The target is the thiamine biosynthesis protein ThiS from the PVC group of bacteria: MKVILNGEPLDLALNVTVNDVLEKIGAANKTVATVVNEELVRSNDRANRRLQEGDRIEILNFAGGG

The starting binder is an antibody Fv: VH: QVQLQQSGPGLVKPSQTLSLTCAISGDSISTSGTIWNWIRQSPSRGLEWLGRILLPPEELNDYALSVKSRITINPDTSKNQFSLQLNSVTPEDTAVYYCARGTVKRNTAFDIWGQGTLVTVSS VL: DIQMTQSPSSLSASVGDRVTITCRASQTVTSYLAWYQQKPGKAPKLLIYAASTLQSGVPSRFSGSGSGTDFTLTISSLQPEDFATYYCQQYFTGGTFGQGTKVEIK

Structure prediction before any mutation:
Amino acid sequence: MKVILNGEPLDLALNVTVNDVLEKIGAANKTVATVVNEELVRSNDRANRRLQEGDRIEILNFAGGG
Amino acid sequence: QVQLQQSGPGLVKPSQTLSLTCAISGDSISTSGTIWNWIRQSPSRGLEWLGRILLPPEELNDYALSVKSRITINPDTSKNQFSLQLNSVTPEDTAVYYCARGTVKRNTAFDIWGQGTLVTVSS
Amino acid sequence: DIQMTQSPSSLSASVGDRVTITCRASQTVTSYLAWYQQKPGKAPKLLIYAASTLQSGVPSRFSGSGSGTDFTLTISSLQPEDFATYYCQQYFTGGTFGQGTKVEIK
Repeated sequence: MKVILNGEPLDLALNVTVNDVLEKIGAANKTVATVVNEELVRSNDRANRRLQEGDRIEILNFAGGG
Repeated sequence: QVQLQQSGPGLVKPSQTLSLTCAISGDSISTSGTIWNWIRQSPSRGLEWLGRILLPPEELNDYALSVKSRITINPDTSKNQFSLQLNSVTPEDTAVYYCARGTVKRNTAFDIWGQGTLVTVSS
Repeated sequence: DIQMTQSPSSLSASVGDRVTITCRASQTVTSYLAWYQQKPGKAPKLLIYAASTLQSGVPSRFSGSGSGTDFTLTISSLQPEDFATYYCQQYFTGGTFGQGTKVEIK
């Protein structure tokens, strides 16, 4: 299945979750906000949010100050 | 309609802390997918993004490298406000300071801005 | 750190002219680019986000194009209210603004 990640096309397996994408790109341990189709996906929901063909995913890095 | 109203002193002495507040009306600081930013503008450096916060439940922040050691942005959800503190200021921190809203629906671009506050850092 | 370079720094134009402003990023920002209009004494106003998406309430004579490193703001027929300074901003990483382009009446 094809999705758009941070403005770039990405091929994914079926039944992939937001958490799976974070692991694939090496961001699983980073402080991030996750957005799917212009809606925030809370960290507690990432394991249950499955992606679909054409989904737009944005990973916003929050380097932190605290 | 959403409005951002800034307040705080316009004159700060070198080595002191610059403190500004942005009050939000017509929206909640806690609205999901909303990110609250501070930006400044000076003749020498132009427009300069300083940092942002994303509120709850995530409670995340992100600061520009140039100010990261001196800056804090704090929410006050009970007052529907957020603040900027910039420590150890010098005359190079003289600028017009803006707060701004970004939303994930607008790809986090800044769609609503405060009116601006000129802060002069001088003895 | 991503540098944003606008061209030109200023221009003079007449009402009705087609105006083109360019913005170049030092490295790819994909489509994470916005355009703002600023008039003296006022805060910037969002015109375009995601490189080409027109903000609600902005006249259709404004358009944006480009991706990666090269971006263009176009005003198809300049109106009297369009004399202002225009800024691009990348928000792919951090948030870097161009130095601005001042559009003046000829």

The site spans strand residues of ThiS, including Ala33, Val35 and Glu58, the stretch from Glu38 to Ser43, a patch around Asn6, and the glycine-rich tail from Phe62 to Gly66. Binder residues are marked VH or VL and numbered sequentially along each chain; unmarked residues are the target's. All structures and binding effects here are computed, not measured. Each round edits the best design so far, called the incumbent.

## Round 1: VH V104S

Consider VH V104S, in CDR-H3. Relative to the incumbent, predicted affinity is sharply lowered. Valine rests against Val35; serine keeps that contact and adds a hydrogen bond to the Glu38 backbone. Although VL Thr30 loses touch with Glu8, the contacts hardly explain so large a drop. Valine's branched, nonpolar shape may matter.

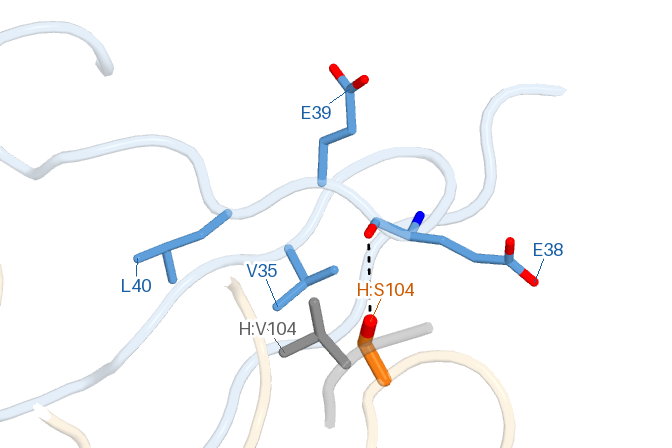
VH V104S near Val35 and Glu38, with the old side chain gray, the new one orange and target residues blue. Only one of the repeated predictions is pictured each time, with dashes for its possible hydrogen bonds; the description keeps to bonds found in a majority of the models.

## Round 2: VH S32F, VH V104D, VL T30Q

For the variant with VH S32F, VH V104D and VL T30Q, modelled affinity declines steeply. Beforehand, VH Ser32 in CDR-H1 grazes Leu40, VH Val104 meets Val35, and VL Thr30 in CDR-L1 hydrogen-bonds to the Asn6 backbone. The variant cannot be placed reliably. Aspartate near acidic Glu38 is one suspect, but no edit is isolated.

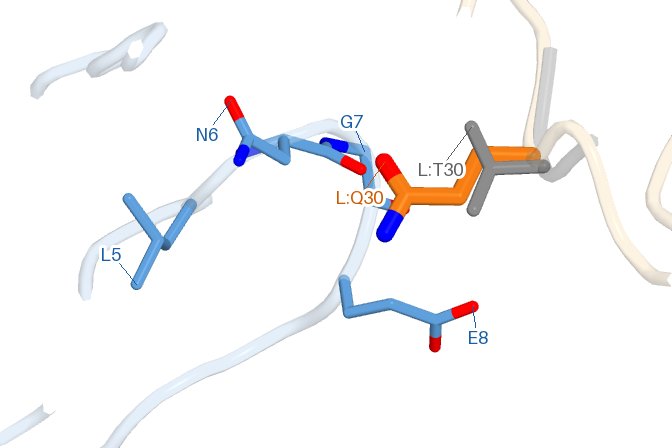
VL T30Q near Asn6 and Glu8, with the variant laid onto the earlier design's pose.

## Round 3: VH R52M

The VH R52M variant, altered in CDR-H2, should bind less tightly than the incumbent. Arginine hydrogen-bonds to the backbone of target Asn61 and lies against Phe62. Methionine cannot donate that bond and finds no lasting contact, while VH Leu54 also leaves Phe62.

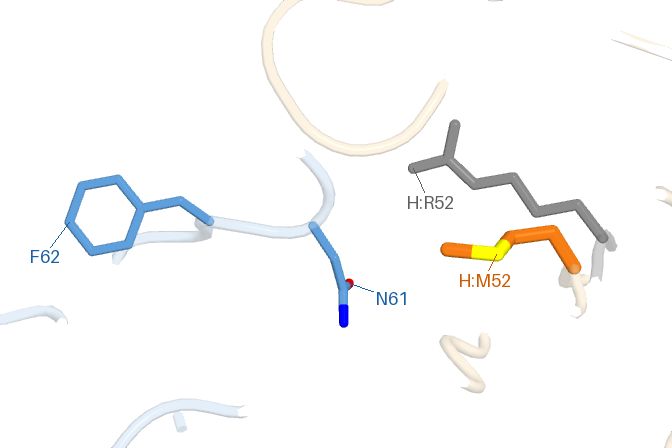
VH R52M beside target Asn61 and Phe62.

## Round 4: VH L60A

Consider VH L60A, also in CDR-H2. Computed affinity is lowered. Leucine spans Thr31, Ala33 and Phe62, whereas alanine reaches only Phe62, probably leaving this largely nonpolar patch underfilled.

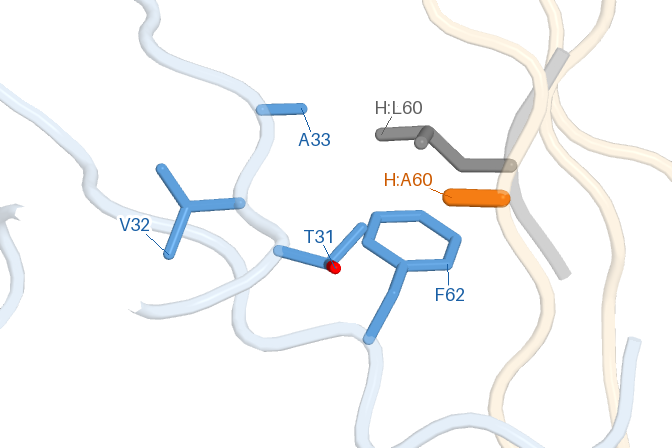
VH L60A with Thr31, Ala33 and Phe62.

## Round 5: VH L60K

For VH L60K, predicted affinity declines. Lysine retains Thr31 and Phe62 but trades Ala33 for Val32. Length alone seems insufficient: a flexible, charged side chain is a poor substitute for leucine's compact hydrocarbon.

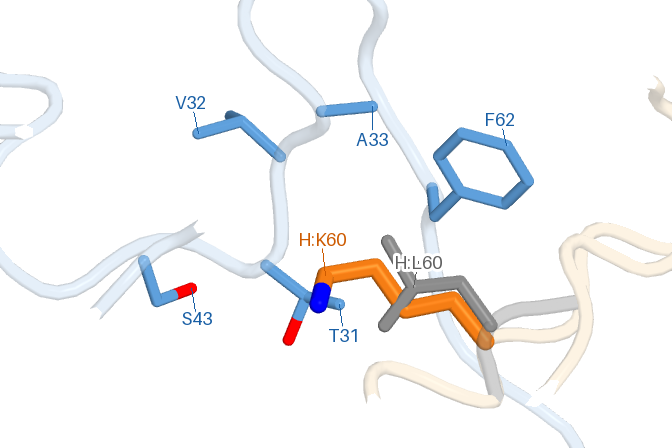
VH L60K with Thr31, Val32, Ala33 and Phe62.

## Round 6: VH L60I

The VH L60I variant is expected to bind less tightly than the incumbent. Isoleucine gains target Val32 and Asn61 but loses Phe62, as do VH Arg52 and VH Leu54. Moving the branch point toward the backbone apparently unsettles the whole cluster around that ring.

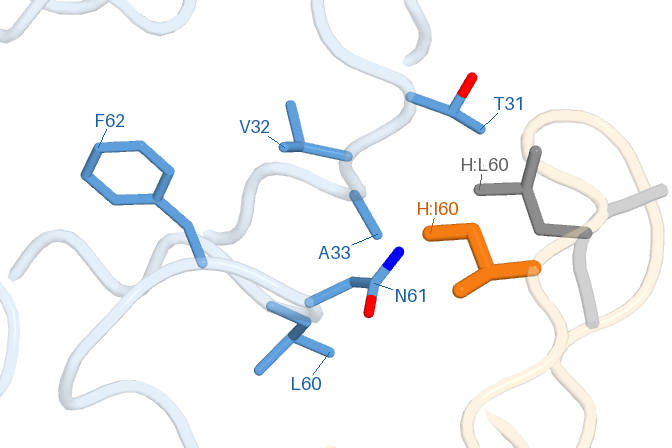
VH L60I among target Val32, Ala33, Asn61 and Phe62.

## Round 7: VH V104Y

Consider VH V104Y. Modelled affinity is greatly lowered. Tyrosine extends beyond Val35 to target Glu38, Leu40 and Leu60. Touching more residues need not mean fitting better, and the ring may be too bulky here.

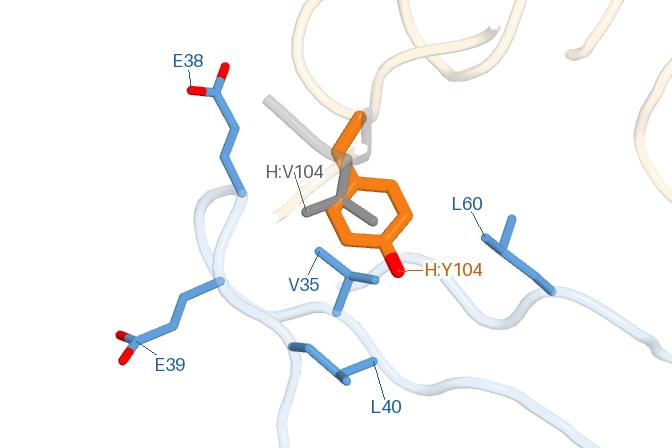
VH V104Y near target Val35, Glu38, Leu40 and Leu60.

## Round 8: VH N61Y

For VH N61Y, in CDR-H2, predicted affinity improves. Asparagine only brushes the target's tail. Tyrosine lies along Ala63, Gly64 and Gly65, and its backbone hydrogen-bonds to those of Ala63 and Gly64. VH Glu59 also gains a backbone bond with Gly66. Glycines leave the main chain exposed, so a flat ring plausibly steadies the tail for this pairing. The variant becomes the incumbent.

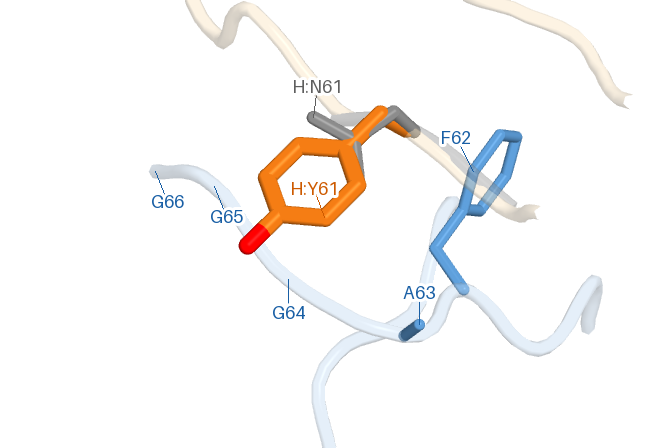
VH N61Y alongside Phe62 through Gly66.

## Round 9: VH E59S

The VH E59S variant, another CDR-H2 change, should bind less tightly than the incumbent. The Gly66 backbone bond disappears, serine merely skims Thr31, and the binder shifts, taking VH Arg52 and VH Leu54 off Phe62. Since serine has the same backbone atoms, the effect is probably indirect.

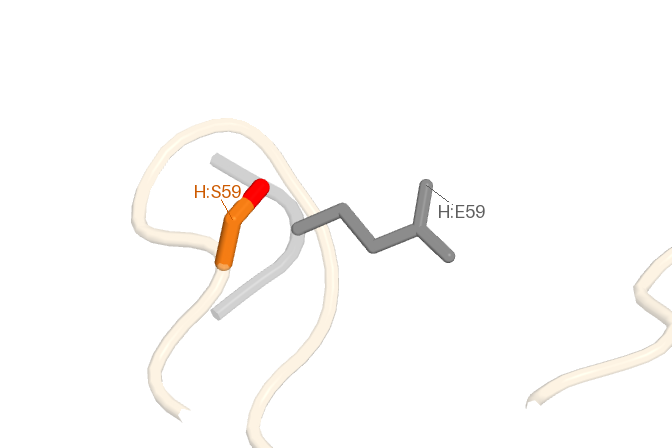
VH E59S, with no target residue close enough to draw.

## Round 10: VH N107R

Consider VH N107R, in CDR-H3. Predicted affinity is about unchanged. Asparagine's hydrogen bond to target Glu58 gives way to a salt bridge, but arginine also presses against positively charged Arg56. Attraction and repulsion may cancel, and the incumbent stays.

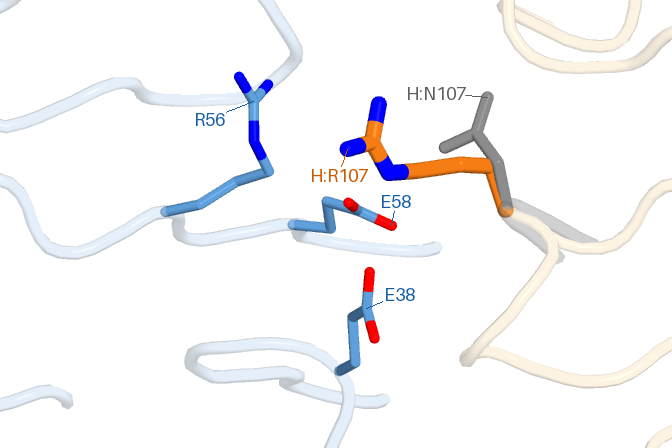
VH N107R near target Arg56 and Glu58.

## Round 11: VH S32A, E59P, Y61N

With VH S32A, E59P and Y61N together, computed affinity declines sharply. Alanine gives up a faint contact with Leu40, and proline, which lacks an amide hydrogen, loses the Gly66 bond. The restored asparagine holds only Gly65. A looser grip on the tail is a likely cause, though the edits cannot be separated.

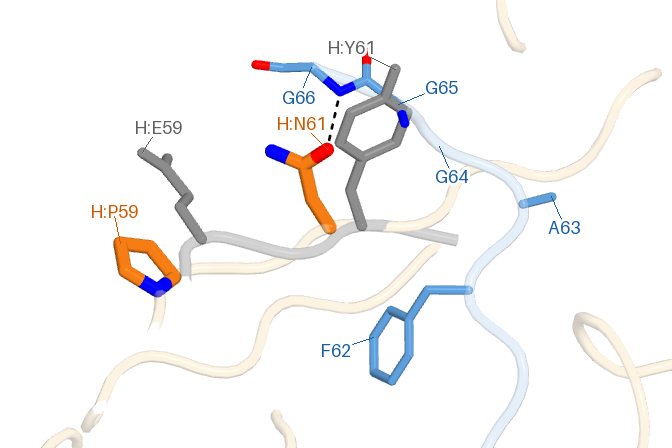
VH Y61N and E59P beside Phe62 through Gly66.

## Round 12: VH R52N, L60Y, V104F

The variant carrying VH R52N, L60Y and V104F should bind far less tightly than the incumbent. Asparagine loses arginine's hold on target Asn61 and Phe62, tyrosine leaves Phe62 and Gly65, and phenylalanine spreads toward Leu40 much as tyrosine does in round 7. Any of these could contribute.

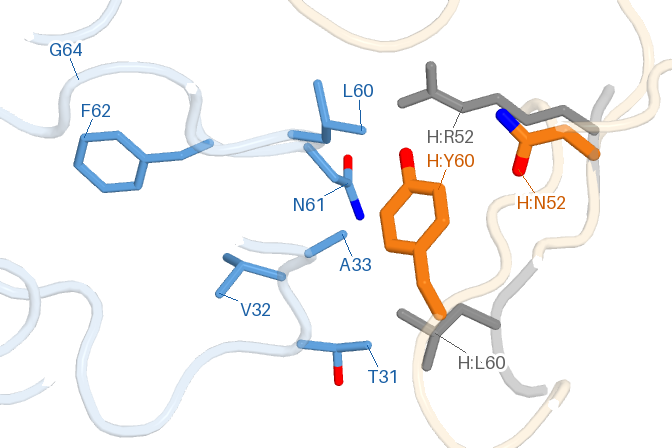
VH L60Y and R52N near target Ala33, Asn61 and Phe62.

## Round 13: VH L55P, V104T, N107R

Consider VH L55P, V104T and N107R together. Predicted affinity is raised, and all three enter the incumbent. Threonine keeps valine's branched shape and Val35 contact while hydrogen-bonding to the Glu38 backbone. Serine makes that bond too, so the bond alone seems insufficient.

Arginine lies against target Arg56 and Glu58, though this edit is about neutral by itself in round 10. VH position 55, in CDR-H2, has no stable target contact before or after, but proline could stiffen the loop. The gain belongs to the combination.

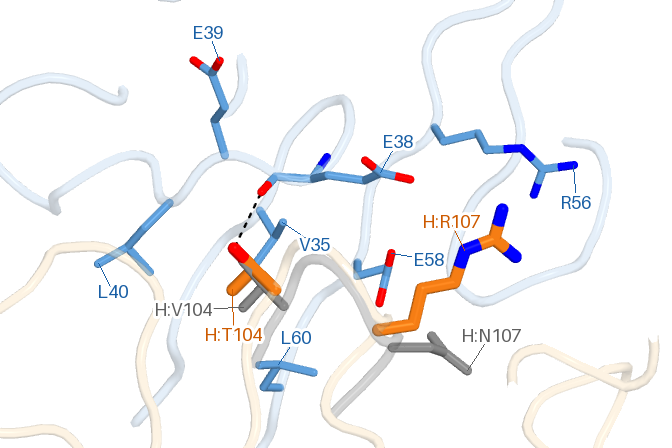
VH V104T and N107R with target Val35, Glu38, Arg56 and Glu58.

## Round 14: VH E59S

For VH E59S on this new background, modelled affinity holds roughly steady, and the edit is not kept. Unlike in round 9, serine preserves the Gly66 backbone bond. This suggests that keeping the pairing and pose matters more than the side chain itself.

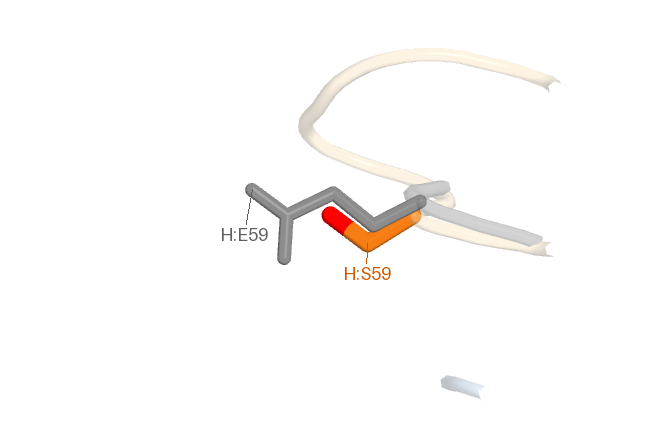
VH E59S, with no target residue near enough to appear.

## Round 15: VH E58S, L60I, R107G

The variant with VH E58S, L60I and R107G is expected to bind much more weakly. In the incumbent, VH Glu58 in CDR-H2 forms a salt bridge with Arg42, VH Leu60 meets Phe62, and VH Arg107 touches target Arg56 and Glu58. The edits remove both charges and reshape the leucine, but no trustworthy pose emerges to show which matters most.

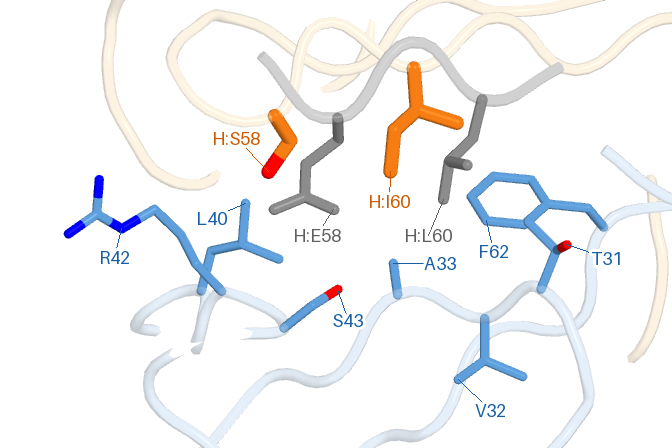
VH L60I and E58S near Ala33, Arg42 and Phe62.

## Round 16: VH P57K, VH L60N, VL Y32S

Consider VH P57K, VH L60N and VL Y32S. Computed affinity is greatly lowered. With no dependable placement, only the old contacts offer clues. Lysine brings positive charge where the CDR-H2 proline meets Arg42, asparagine puts a polar group by Ala33 and Phe62, and serine removes the CDR-L1 ring resting on target Asn6 and Glu58.

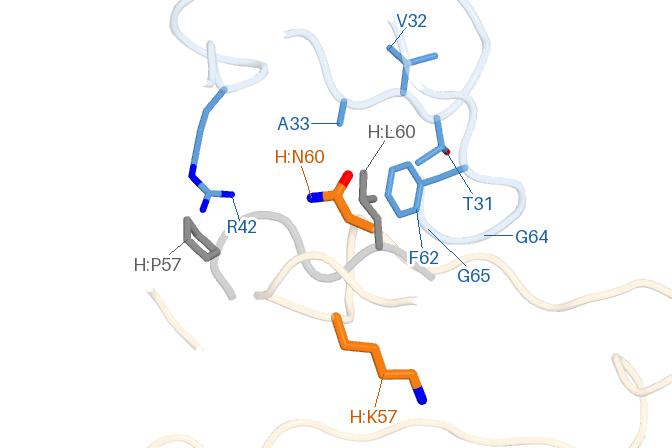
VH L60N and P57K near Ala33, Arg42 and Phe62.

## Round 17: VH E58D, L60I, Y61N

For VH E58D, L60I and Y61N combined, predicted affinity declines steeply. The shorter aspartate exchanges the Arg42 salt bridge for hydrogen bonds to Ser43. The cluster around Phe62 comes apart, echoing round 6, and asparagine bonds to target Asn61 instead of pairing with the tail. New hydrogen bonds apparently do not offset these losses.

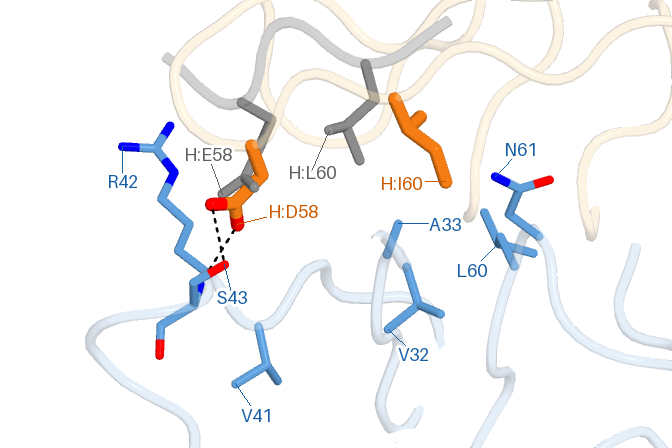
VH L60I and E58D with target Ala33, Arg42, Ser43 and Asn61.

## Round 18: VH P57F, L60F, T104L

The variant with VH P57F, L60F and T104L should bind far less tightly than the incumbent. VH Phe57 adds Leu40, VH Phe60 trades Gly65 for Val32, and VH Leu104 keeps Val35 but loses the Glu38 backbone bond. The binder shifts and the Gly66 pairing breaks, perhaps because of the combined bulk.

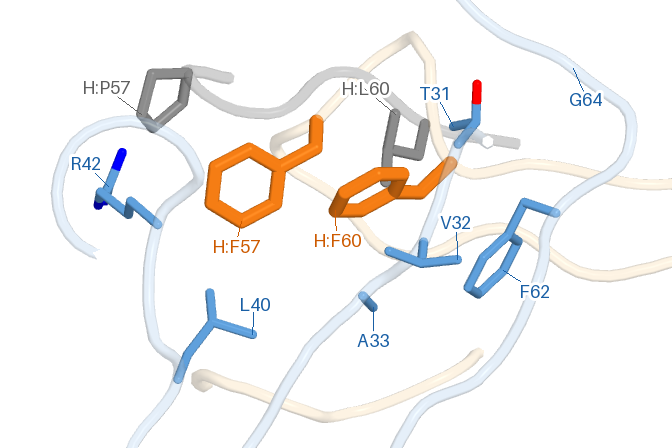
VH L60F and P57F near Val32, Leu40, Arg42 and Phe62.

## The final design and what the target favors

The best design comes from round 13, carries VH L55P, N61Y, V104T and N107R, and is predicted to bind far better than the start, with a confidently modelled interface: VH: QVQLQQSGPGLVKPSQTLSLTCAISGDSISTSGTIWNWIRQSPSRGLEWLGRILPPPEELYDYALSVKSRITINPDTSKNQFSLQLNSVTPEDTAVYYCARGTTKRRTAFDIWGQGTLVTVSS VL: DIQMTQSPSSLSASVGDRVTITCRASQTVTSYLAWYQQKPGKAPKLLIYAASTLQSGVPSRFSGSGSGTDFTLTISSLQPEDFATYYCQQYFTGGTFGQGTKVEIK

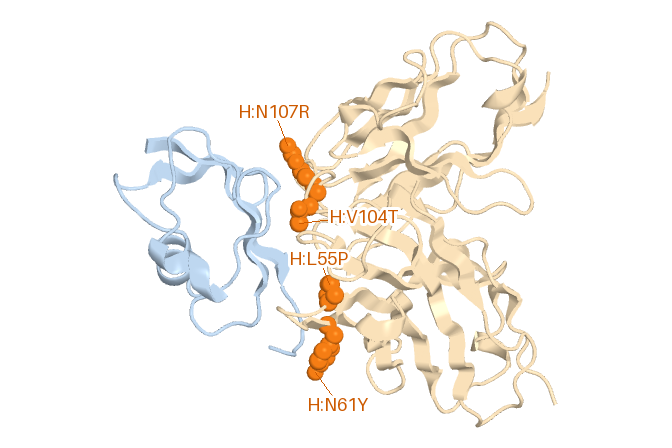
The final complex, with the target pale blue, the binder pale orange and side chains that differ from the start as orange spheres.

The predictions favor a CDR-H2 that surrounds Phe62 and pairs with the glycine tail. That means arginine at VH 52 to bond with the target backbone, leucines at VH 54 and VH 60 against the ring, and tyrosine at VH 61, the only edit to improve predicted binding alone. VH 59 tolerates serine when its backbone bond survives.

At VH 104, they favor a small, beta-branched side chain, valine or threonine, against Val35. VH Pro57 and VH Glu58 meet Arg42, while VL Thr30 and VL Tyr32 cover the Asn6 patch, although none of these is tested alone. VH 107 accepts asparagine or arginine.

The predictions argue against serine or bulky residues at VH 104, against even conservative replacements for VH Leu60, and against edits that gain contacts elsewhere while releasing Phe62 or the tail.